# An antibody meets an arginine-rich helical face

Arginine asks two things of a binding partner. Its charged tip favors carboxylates and other hydrogen-bond acceptors, while its long stem can lie against oily side chains. The site here, a largely helical face of a DUF7878 domain-containing protein from a Chloroflexota bacterium, mixes several arginines with valines and a tryptophan. The chemical problem is where to offer charge and where to offer grease.

All the structures and binding effects below are computed predictions, and none has been measured.

Target sequence: MISIDFRDARIDGRRPTERHEVLLRIVARLVVTDDGTELFAESEFPIVELAQHLWRWLRVGAVNNSGFTYKSMESEQEDLLWFARESDGWSIGSADRKIAAGVRLEEIRTASERFVDRVSVEIPGSLGVPVRDVIVGS

Starting antibody Fv: VH: EVQLQQSGAELVRPGASVKLSCKASGYTFTNGLIHWVKQTPVHGLEWIGAIDPETGESVYNQKFKGKATLTADISSTTAYMELRSLTSEDSAVYFCISEGMGEEFDYWGQGTTLTVSS VL: DIVMTQSPSSLAVSAGEKVTLSCKSSQSLFSIINKKNQLAWYQQKPGLSPTLLIYWASTRFSGVPDRFTGSGSGTDFTLTITSVQAEDLAVYYCKQDLNLFTFGGGTKLEIK

Predicted starting complex, target first:
Amino acid sequence: MISIDFRDARIDGRRPTERHEVLLRIVARLVVTDDGTELFAESEFPIVELAQHLWRWLRVGAVNNSGFTYKSMESEQEDLLWFARESDGWSIGSADRKIAAGVRLEEIRTASERFVDRVSVEIPGSLGVPVRDVIVGS
Amino acid sequence: EVQLQQSGAELVRPGASVKLSCKASGYTFTNGLIHWVKQTPVHGLEWIGAIDPETGESVYNQKFKGKATLTADISSTTAYMELRSLTSEDSAVYFCISEGMGEEFDYWGQGTTLTVSS
Amino acid sequence: DIVMTQSPSSLAVSAGEKVTLSCKSSQSLFSIINKKNQLAWYQQKPGLSPTLLIYWASTRFSGVPDRFTGSGSGTDFTLTITSVQAEDLAVYYCKQDLNLFTFGGGTKLEIK
């Protein structure tokens, strides 16, 4: 079962006070696993911004069976995480690297929903930064 | 300050198409969905659909599939709704709504009155 | 789809009276993500756009008079207006935003 998780979340720099700072200054090691086996990890990943993008995709793109591409507003890195529909299921990747293939969309949706929930719950608890409003809105 | 400025009232003939606009300002246009809503005395407020301005992807109420097409132009921060094959049943006030994000709430445009008449 | 049902469809009351408006949803509106009921109440005065009164079922929007009170959770929600004023003449809508948008049919409030 595919999972999208994070470890070692921290504030990068000064404590965020504005929306764009909350989106970008909370970083962690992003980890993709399959039944506990690590398929991909990336340090210094802006997990709050990723959660916001996943939540929007879950409401629109996923409903339309459309792919997902996460590009940070900092824009220096391209396609930091993507989901693509292929003839034999879905693929998960980062930049030019395919992390997993033949995945069911429901597994990706479930992993994405769990990731969004985990960010929304754990970051306020561990770092004292409210994030739900920037992820799901009011 | 968030603002949604909608295009002016439209008087059109049956069978025509119309494209309504919703100009957004005061926030980052791609942060949330833009929704469209129809209002008539008989049905009240009806949700038509929503567009993700960043991807250009839209979702629709089944009732409005084939009637409405939603688009967005990031460079002009403007959302559009095209209504095709107009009939008198399309006469309504149409609102656009931007989703609130962070400390901002959903913001409604002023509405555009569409009258479909011979 | 989440179906929203409002009652009554209309009512007329004298100024100073208390009114209670009902909104029921076909499924729970509680969001596990933000731990809030995703139910809002809007007031639409004649000729104007709807304006927000209550969000998260019971939280009053800034500037809304204390006579407006939202309550309820899950599937059953209520808007109460104590001591109705002449300017409260409007149609009142509930809206869910747990999954996109769905509106109730509205309640028209008239002041005798």

Antibody residues carry a VH or VL label and are numbered sequentially along each chain, not by a standard antibody scheme. Unlabelled residues belong to the target.

In the starting model, VH D52 and VH E54 form salt bridges with R56, and VH E99 forms one with R59. VH L33 lies against R56, R59 and V60, while VL I33 reaches W55, V116 and V136. A script chooses the edits, and each mutant is built on and compared with the incumbent, the best design so far.

## The first CDR loops of VH and VL

Q: Predicted gain, loss or no change from VH N31L + VL I32K?

A: Gain, and this mutant becomes the incumbent. VH L31 keeps the asparagine's contact with R19 and adds L23, while its backbone hydrogen bond moves from R56 to Q52. VL I32 only grazed D117, and the lysine finds no lasting partner. Elsewhere, VH F105 loses S138 and VL N34 loses V136. The new leucine-to-leucine contact is a plausible benefit, but neither edit is tested alone.

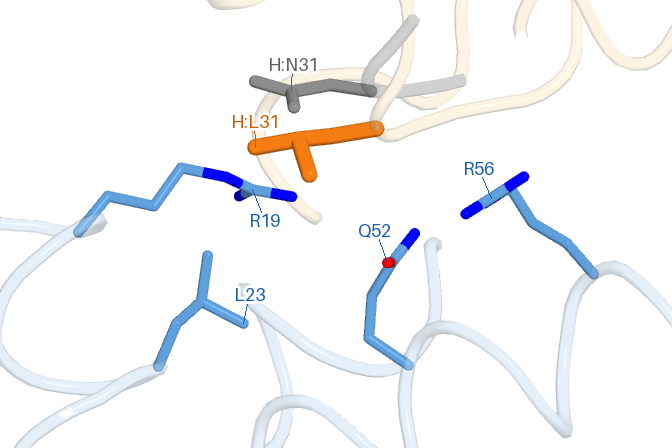
VH N31L beside R19, L23, Q52 and R56, with the old side chain in gray, the new one in orange and target residues in blue. Dashes in these pictures mark polar contacts in a single prediction; the text follows the consensus of the predictions, so the two can differ.

Q: Is the VH L31D mutant predicted to be a stronger binder?

A: No, it should bind about as well, so the incumbent stays. Aspartate gives up L23 and the backbone bond to Q52 but forms a salt bridge with R19. VL I33 also picks up R132 and V136. It looks like an even trade of nonpolar contact for charge pairing.

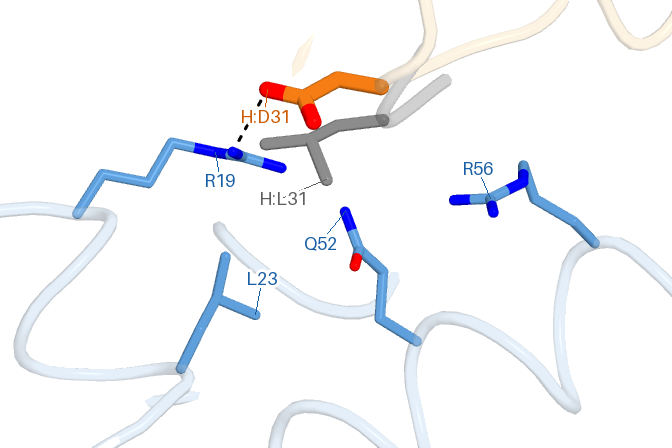
VH L31D with R19, L23, Q52 and R56.

Q: If we swap in VH L31Y + VH L33E, does the modelled hold on the target change?

A: Yes, it loses a great deal of hold, and the edits are dropped. In the incumbent, VH L31 touches R19 and L23, and VH L33 rests on R56, R59 and V60. The mutant cannot be placed reliably, so there are no new contacts to read, and this pair alone cannot say which edit is responsible.

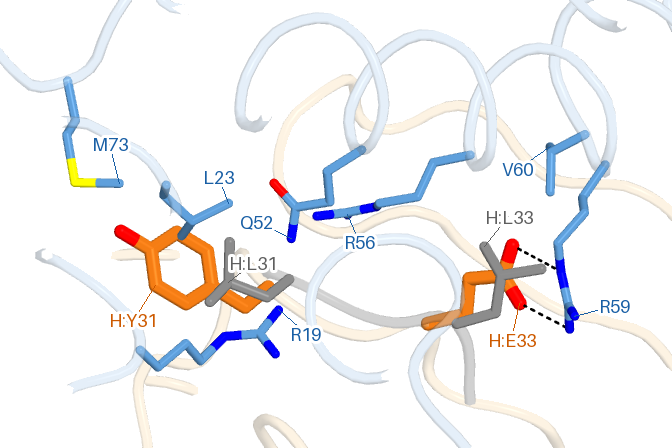
VH L31Y + VH L33E with R19, L23, R56, R59 and V60.

Q: Plainly, does VH L31H + VH G100E help or harm predicted binding?

A: It harms it badly and is discarded. Histidine loses the leucine's contacts with R19 and L23, and its backbone bonds to R56 instead of Q52. VH E100, in CDR-H3, engages the target no more steadily than the glycine did. VH L33 also slips off R59, and VH D52 off V60. Lost packing and an unpaired charge could both contribute.

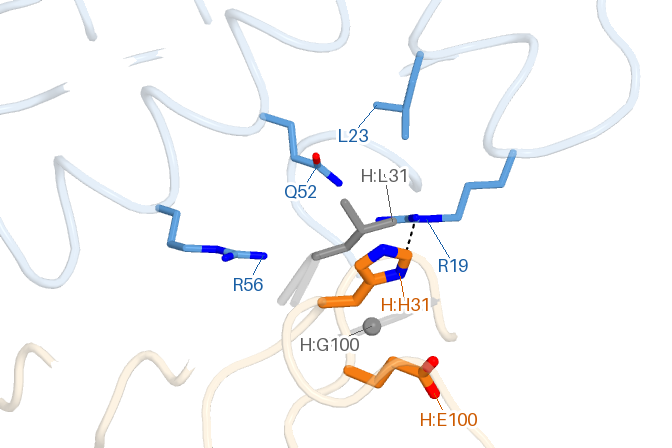
VH L31H + VH G100E with R19, L23, Q52 and R56.

Q: How does predicted affinity respond to VH L33E alone?

A: It falls steeply, and the incumbent stands. The model again finds no trustworthy binding arrangement, so this edit suffices for a collapse like the one seen alongside VH L31Y. Glutamate might seem a natural partner for R56 and R59, but the leucine probably serves to cover their stems and V60. Both arginines also have acidic partners already.

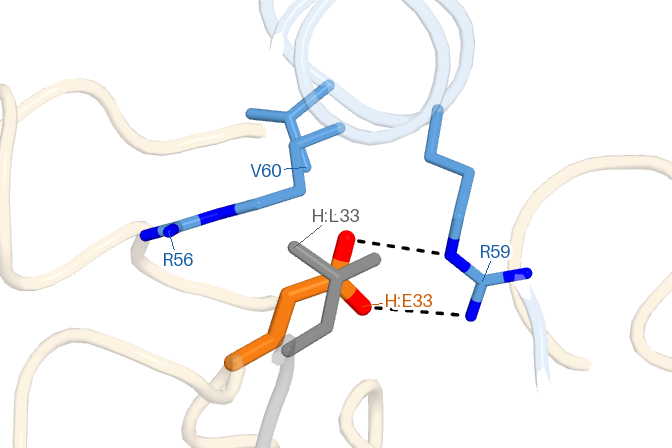
VH L33E with R56, R59 and V60.

Q: Gain, loss or no change in computed binding from VL I33L?

A: Gain, and the edit is carried forward. In the incumbent, the isoleucine sits against polar E113, R114 and D117. Leucine keeps D117 and trades the others for W55 and V116. Moving the branch one carbon farther from the backbone seems to let it reach more hydrophobic surface.

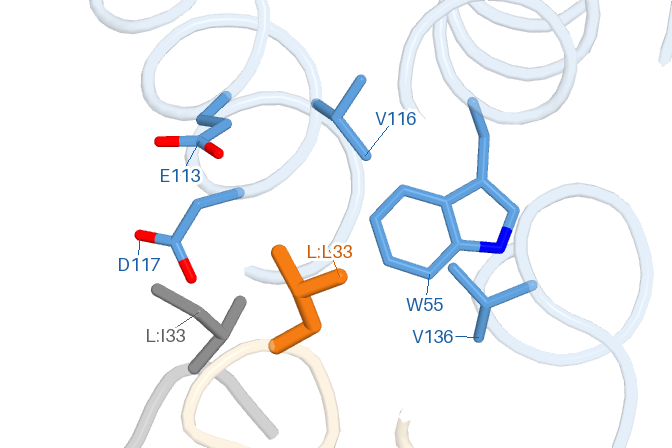
VL I33L with W55, E113, V116, D117 and V136, the old binder laid onto the new pose.

Q: Should VH L31Q + VH L33N make a stronger binder?

A: No, it is predicted to be far weaker and is set aside. Amides replace the leucines that covered L23 and the R56, R59 and V60 patch, and the complex can no longer be modelled with confidence. The result fits a need for a nonpolar residue at VH 33, though the glutamine may share the blame.

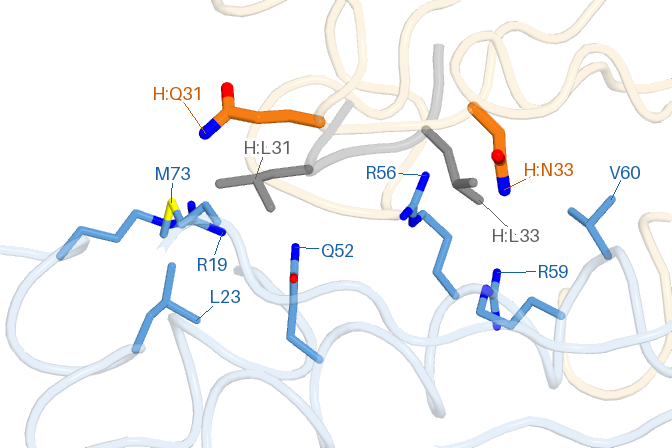
VH L31Q + VH L33N with R19, L23, R56, R59 and V60.

## CDR-H3 and the loops around it

Q: With VH G100F + VH E103L swapped in, is the antibody expected to hold on differently?

A: Yes, it holds on far better and takes over as the incumbent. VH F100 reaches V136, where glycine had no consistent contact. VH 103 abandons a salt bridge with R19 and, as leucine, lies against R132. The whole pose shifts, bringing VH L33 and VH E99 onto W55 and VH M101 onto A51. A more hydrophobic loop apparently seats better here, although the credit cannot be divided between the edits.

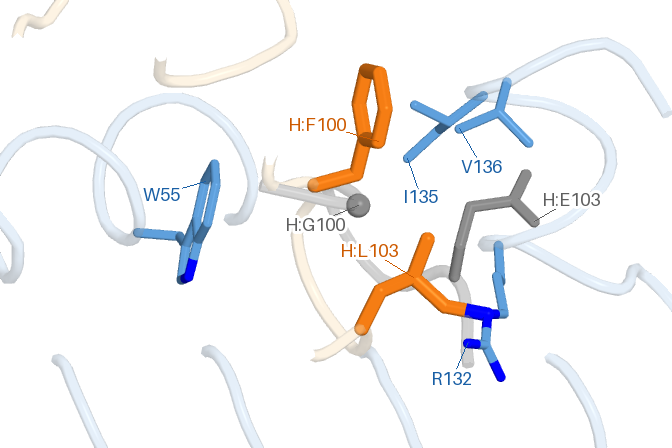
VH G100F + VH E103L with W55, R132, I135 and V136, the old binder laid onto the new pose.

Q: Does VL S31Y help or harm binding in the model?

A: Neither, really, and it is not adopted. Serine makes no stable contact, and tyrosine just brushes E113, probably too lightly to matter.

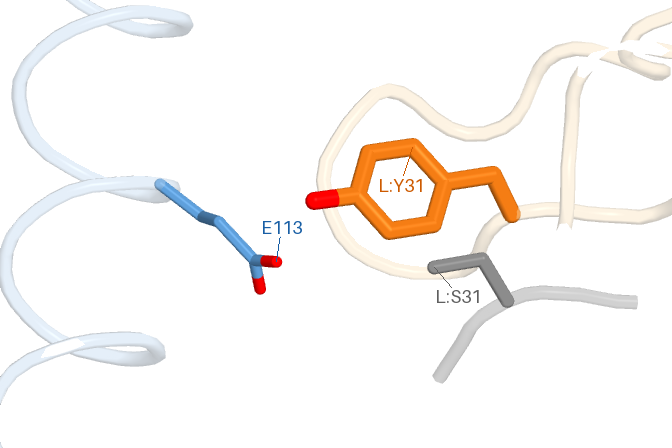
VL S31Y with E113.

Q: What happens to predicted affinity with VH L31Y + VH E57F?

A: It falls, so the incumbent remains. Tyrosine retains L23 and Q52 and adds R19, but loses I135 and the backbone bond to Q52. In CDR-H2, phenylalanine still touches S66 but cannot make the glutamate's hydrogen bond to it. Either ring could be costly, since each edit gives up a hydrogen bond.

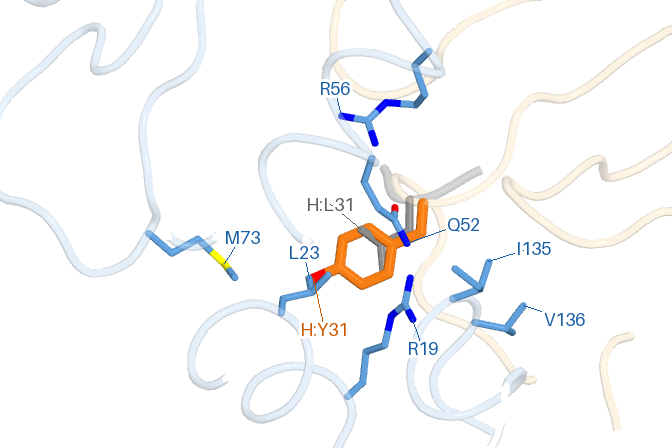
VH L31Y with R19, L23, Q52 and I135.

Q: Is it a predicted gain, loss or no change for VH T30I + VL L33A?

A: No change, and neither edit is kept. VH 30 bonds to R56 through its backbone, which isoleucine can do as well as threonine. Since the pose shifted, VL L33 rests only on E113, and alanine preserves that contact. VL N34 gains D117 and VL L100 gains V63. The leucine's earlier advantage may have depended on the earlier pose.

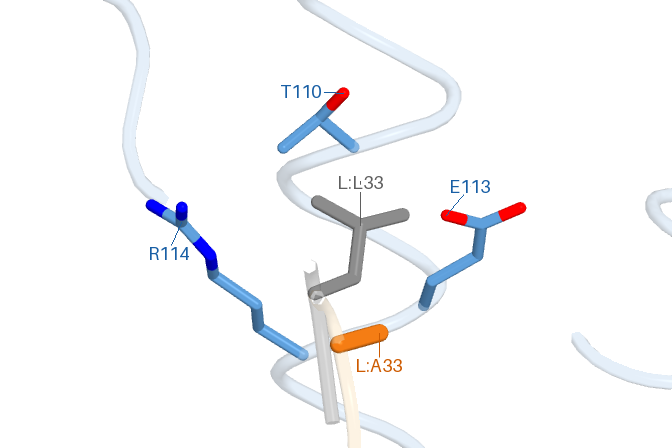
VL L33A with T110, E113 and R114.

Q: Does VH M101A + VL D97S give a stronger binder in the model?

A: No, a weaker one, so both edits are left behind. Methionine nestles among A51, Q52, W55 and V116, whereas alanine only skims W55 and I135. VL 97, in CDR-L3, is marginally in touch with R59 before and after. The vacated space is the likelier cause, though the pair does not prove it.

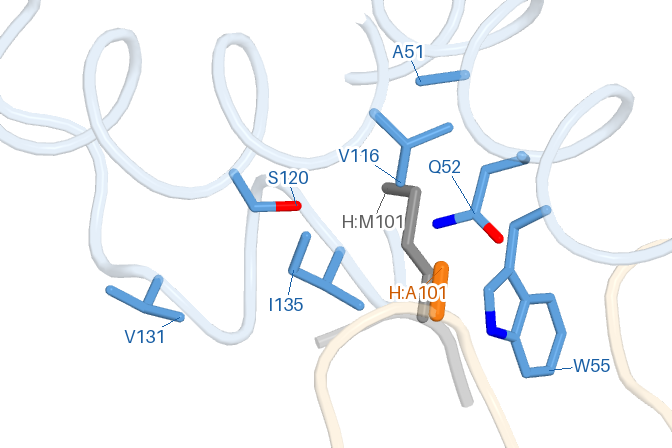
VH M101A with A51, Q52, W55, V116 and I135.

Q: If we swap in VH D106Y, does the predicted hold change?

A: Not really, and the incumbent is unchanged. Aspartate has only a glancing contact with R132, and tyrosine has no dependable one. The position appears peripheral.

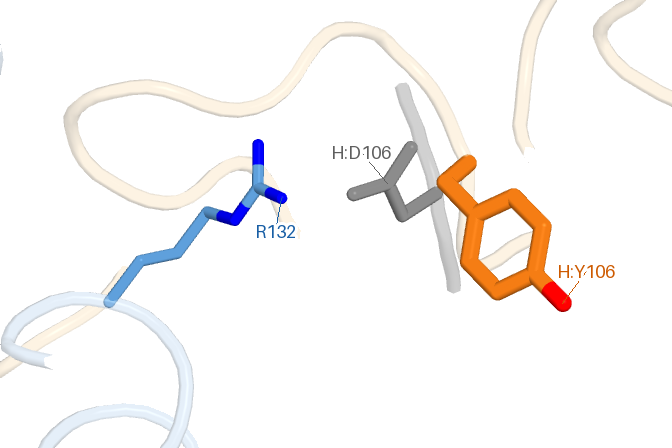
VH D106Y with R132.

Q: Is VH L33I + VL D97Y expected to help or harm binding?

A: Neither, and the mutant is passed over. Isoleucine covers W55, R56, R59 and V60 just as leucine does, supporting the idea that aliphatic character is what matters at VH 33. Tyrosine loses the aspartate's faint contact with R59, and VL F101 also leaves that arginine, with no evident net cost.

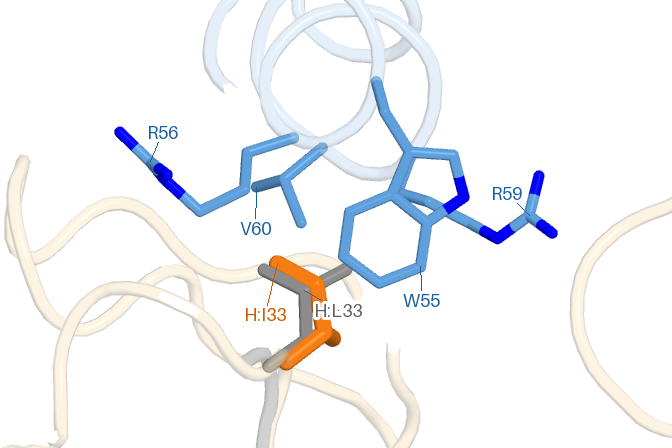
VH L33I with W55, R56, R59 and V60.

Q: How does predicted affinity change with VH L31D + VH M101L + VH D106S + VL S31Y?

A: It rises, and all four edits are kept. VH D31 trades L23 and Q52 for a salt bridge with R19 while staying against I135, and VH T28 also gains R19. VH L101 keeps W55 and V116 but releases A51 and Q52. VH S106 loses the slight touch on R132, and VL Y31 hydrogen-bonds to E113. VH L31D and VL S31Y were each neutral alone on earlier tries, so the gain may come from the other edits, the combination or, for the aspartate, the shifted pose.

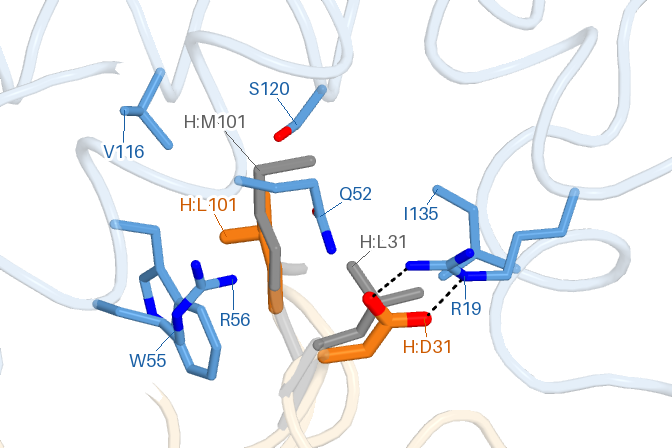
VH M101L + VH L31D with R19, Q52, W55, V116 and I135.

## The whole interface

That mutant is the best overall. It has a confidently modelled interface and is predicted to bind far better than the starting antibody.

Final design: VH: EVQLQQSGAELVRPGASVKLSCKASGYTFTDGLIHWVKQTPVHGLEWIGAIDPETGESVYNQKFKGKATLTADISSTTAYMELRSLTSEDSAVYFCISEFLGLEFSYWGQGTTLTVSS VL: DIVMTQSPSSLAVSAGEKVTLSCKSSQSLFYKLNKKNQLAWYQQKPGLSPTLLIYWASTRFSGVPDRFTGSGSGTDFTLTITSVQAEDLAVYYCKQDLNLFTFGGGTKLEIK

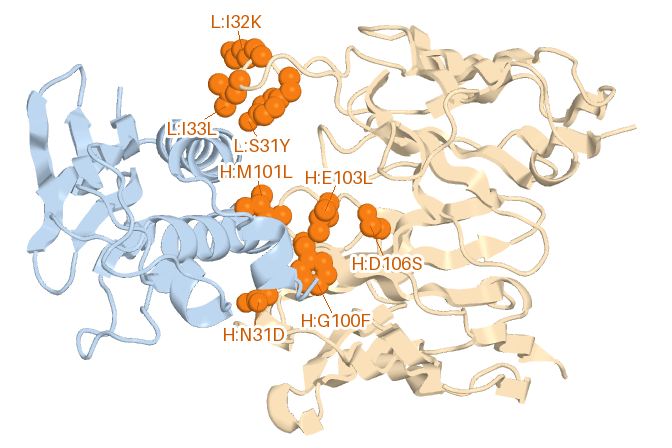
The final complex, with the target in pale blue, the antibody in pale orange and side chains that differ from the start as orange spheres.

The predictions favor a hydrophobic center. VH 33 wants leucine or isoleucine against W55, V60 and the stems of R56 and R59. CDR-H3 does best with substantial nonpolar side chains: VH F100 on V136, leucine or methionine at VH 101 on W55 and V116, and VH L103 on R132 and V136.

Around that center, acids meet the arginine tips. VH D52 and VH E54 pair with R56, VH E99 and VL D97 with R59, and VH D31 with R19. The first three are never edited, so their importance is inferred from contacts alone. VH 31 also accepts leucine, while VH 30, VH 106, VL 97 and, in the later pose, VL 33 appear forgiving.

Above all, the models argue against a charged or polar residue at VH 33. Combinations that shrink VH 101 to alanine, put glutamate at VH 100 or remove the VH E57 hydrogen bond to S66 also fare worse. A nearby arginine is not enough reason to add an acid: first check whether the position faces its tip or its stem.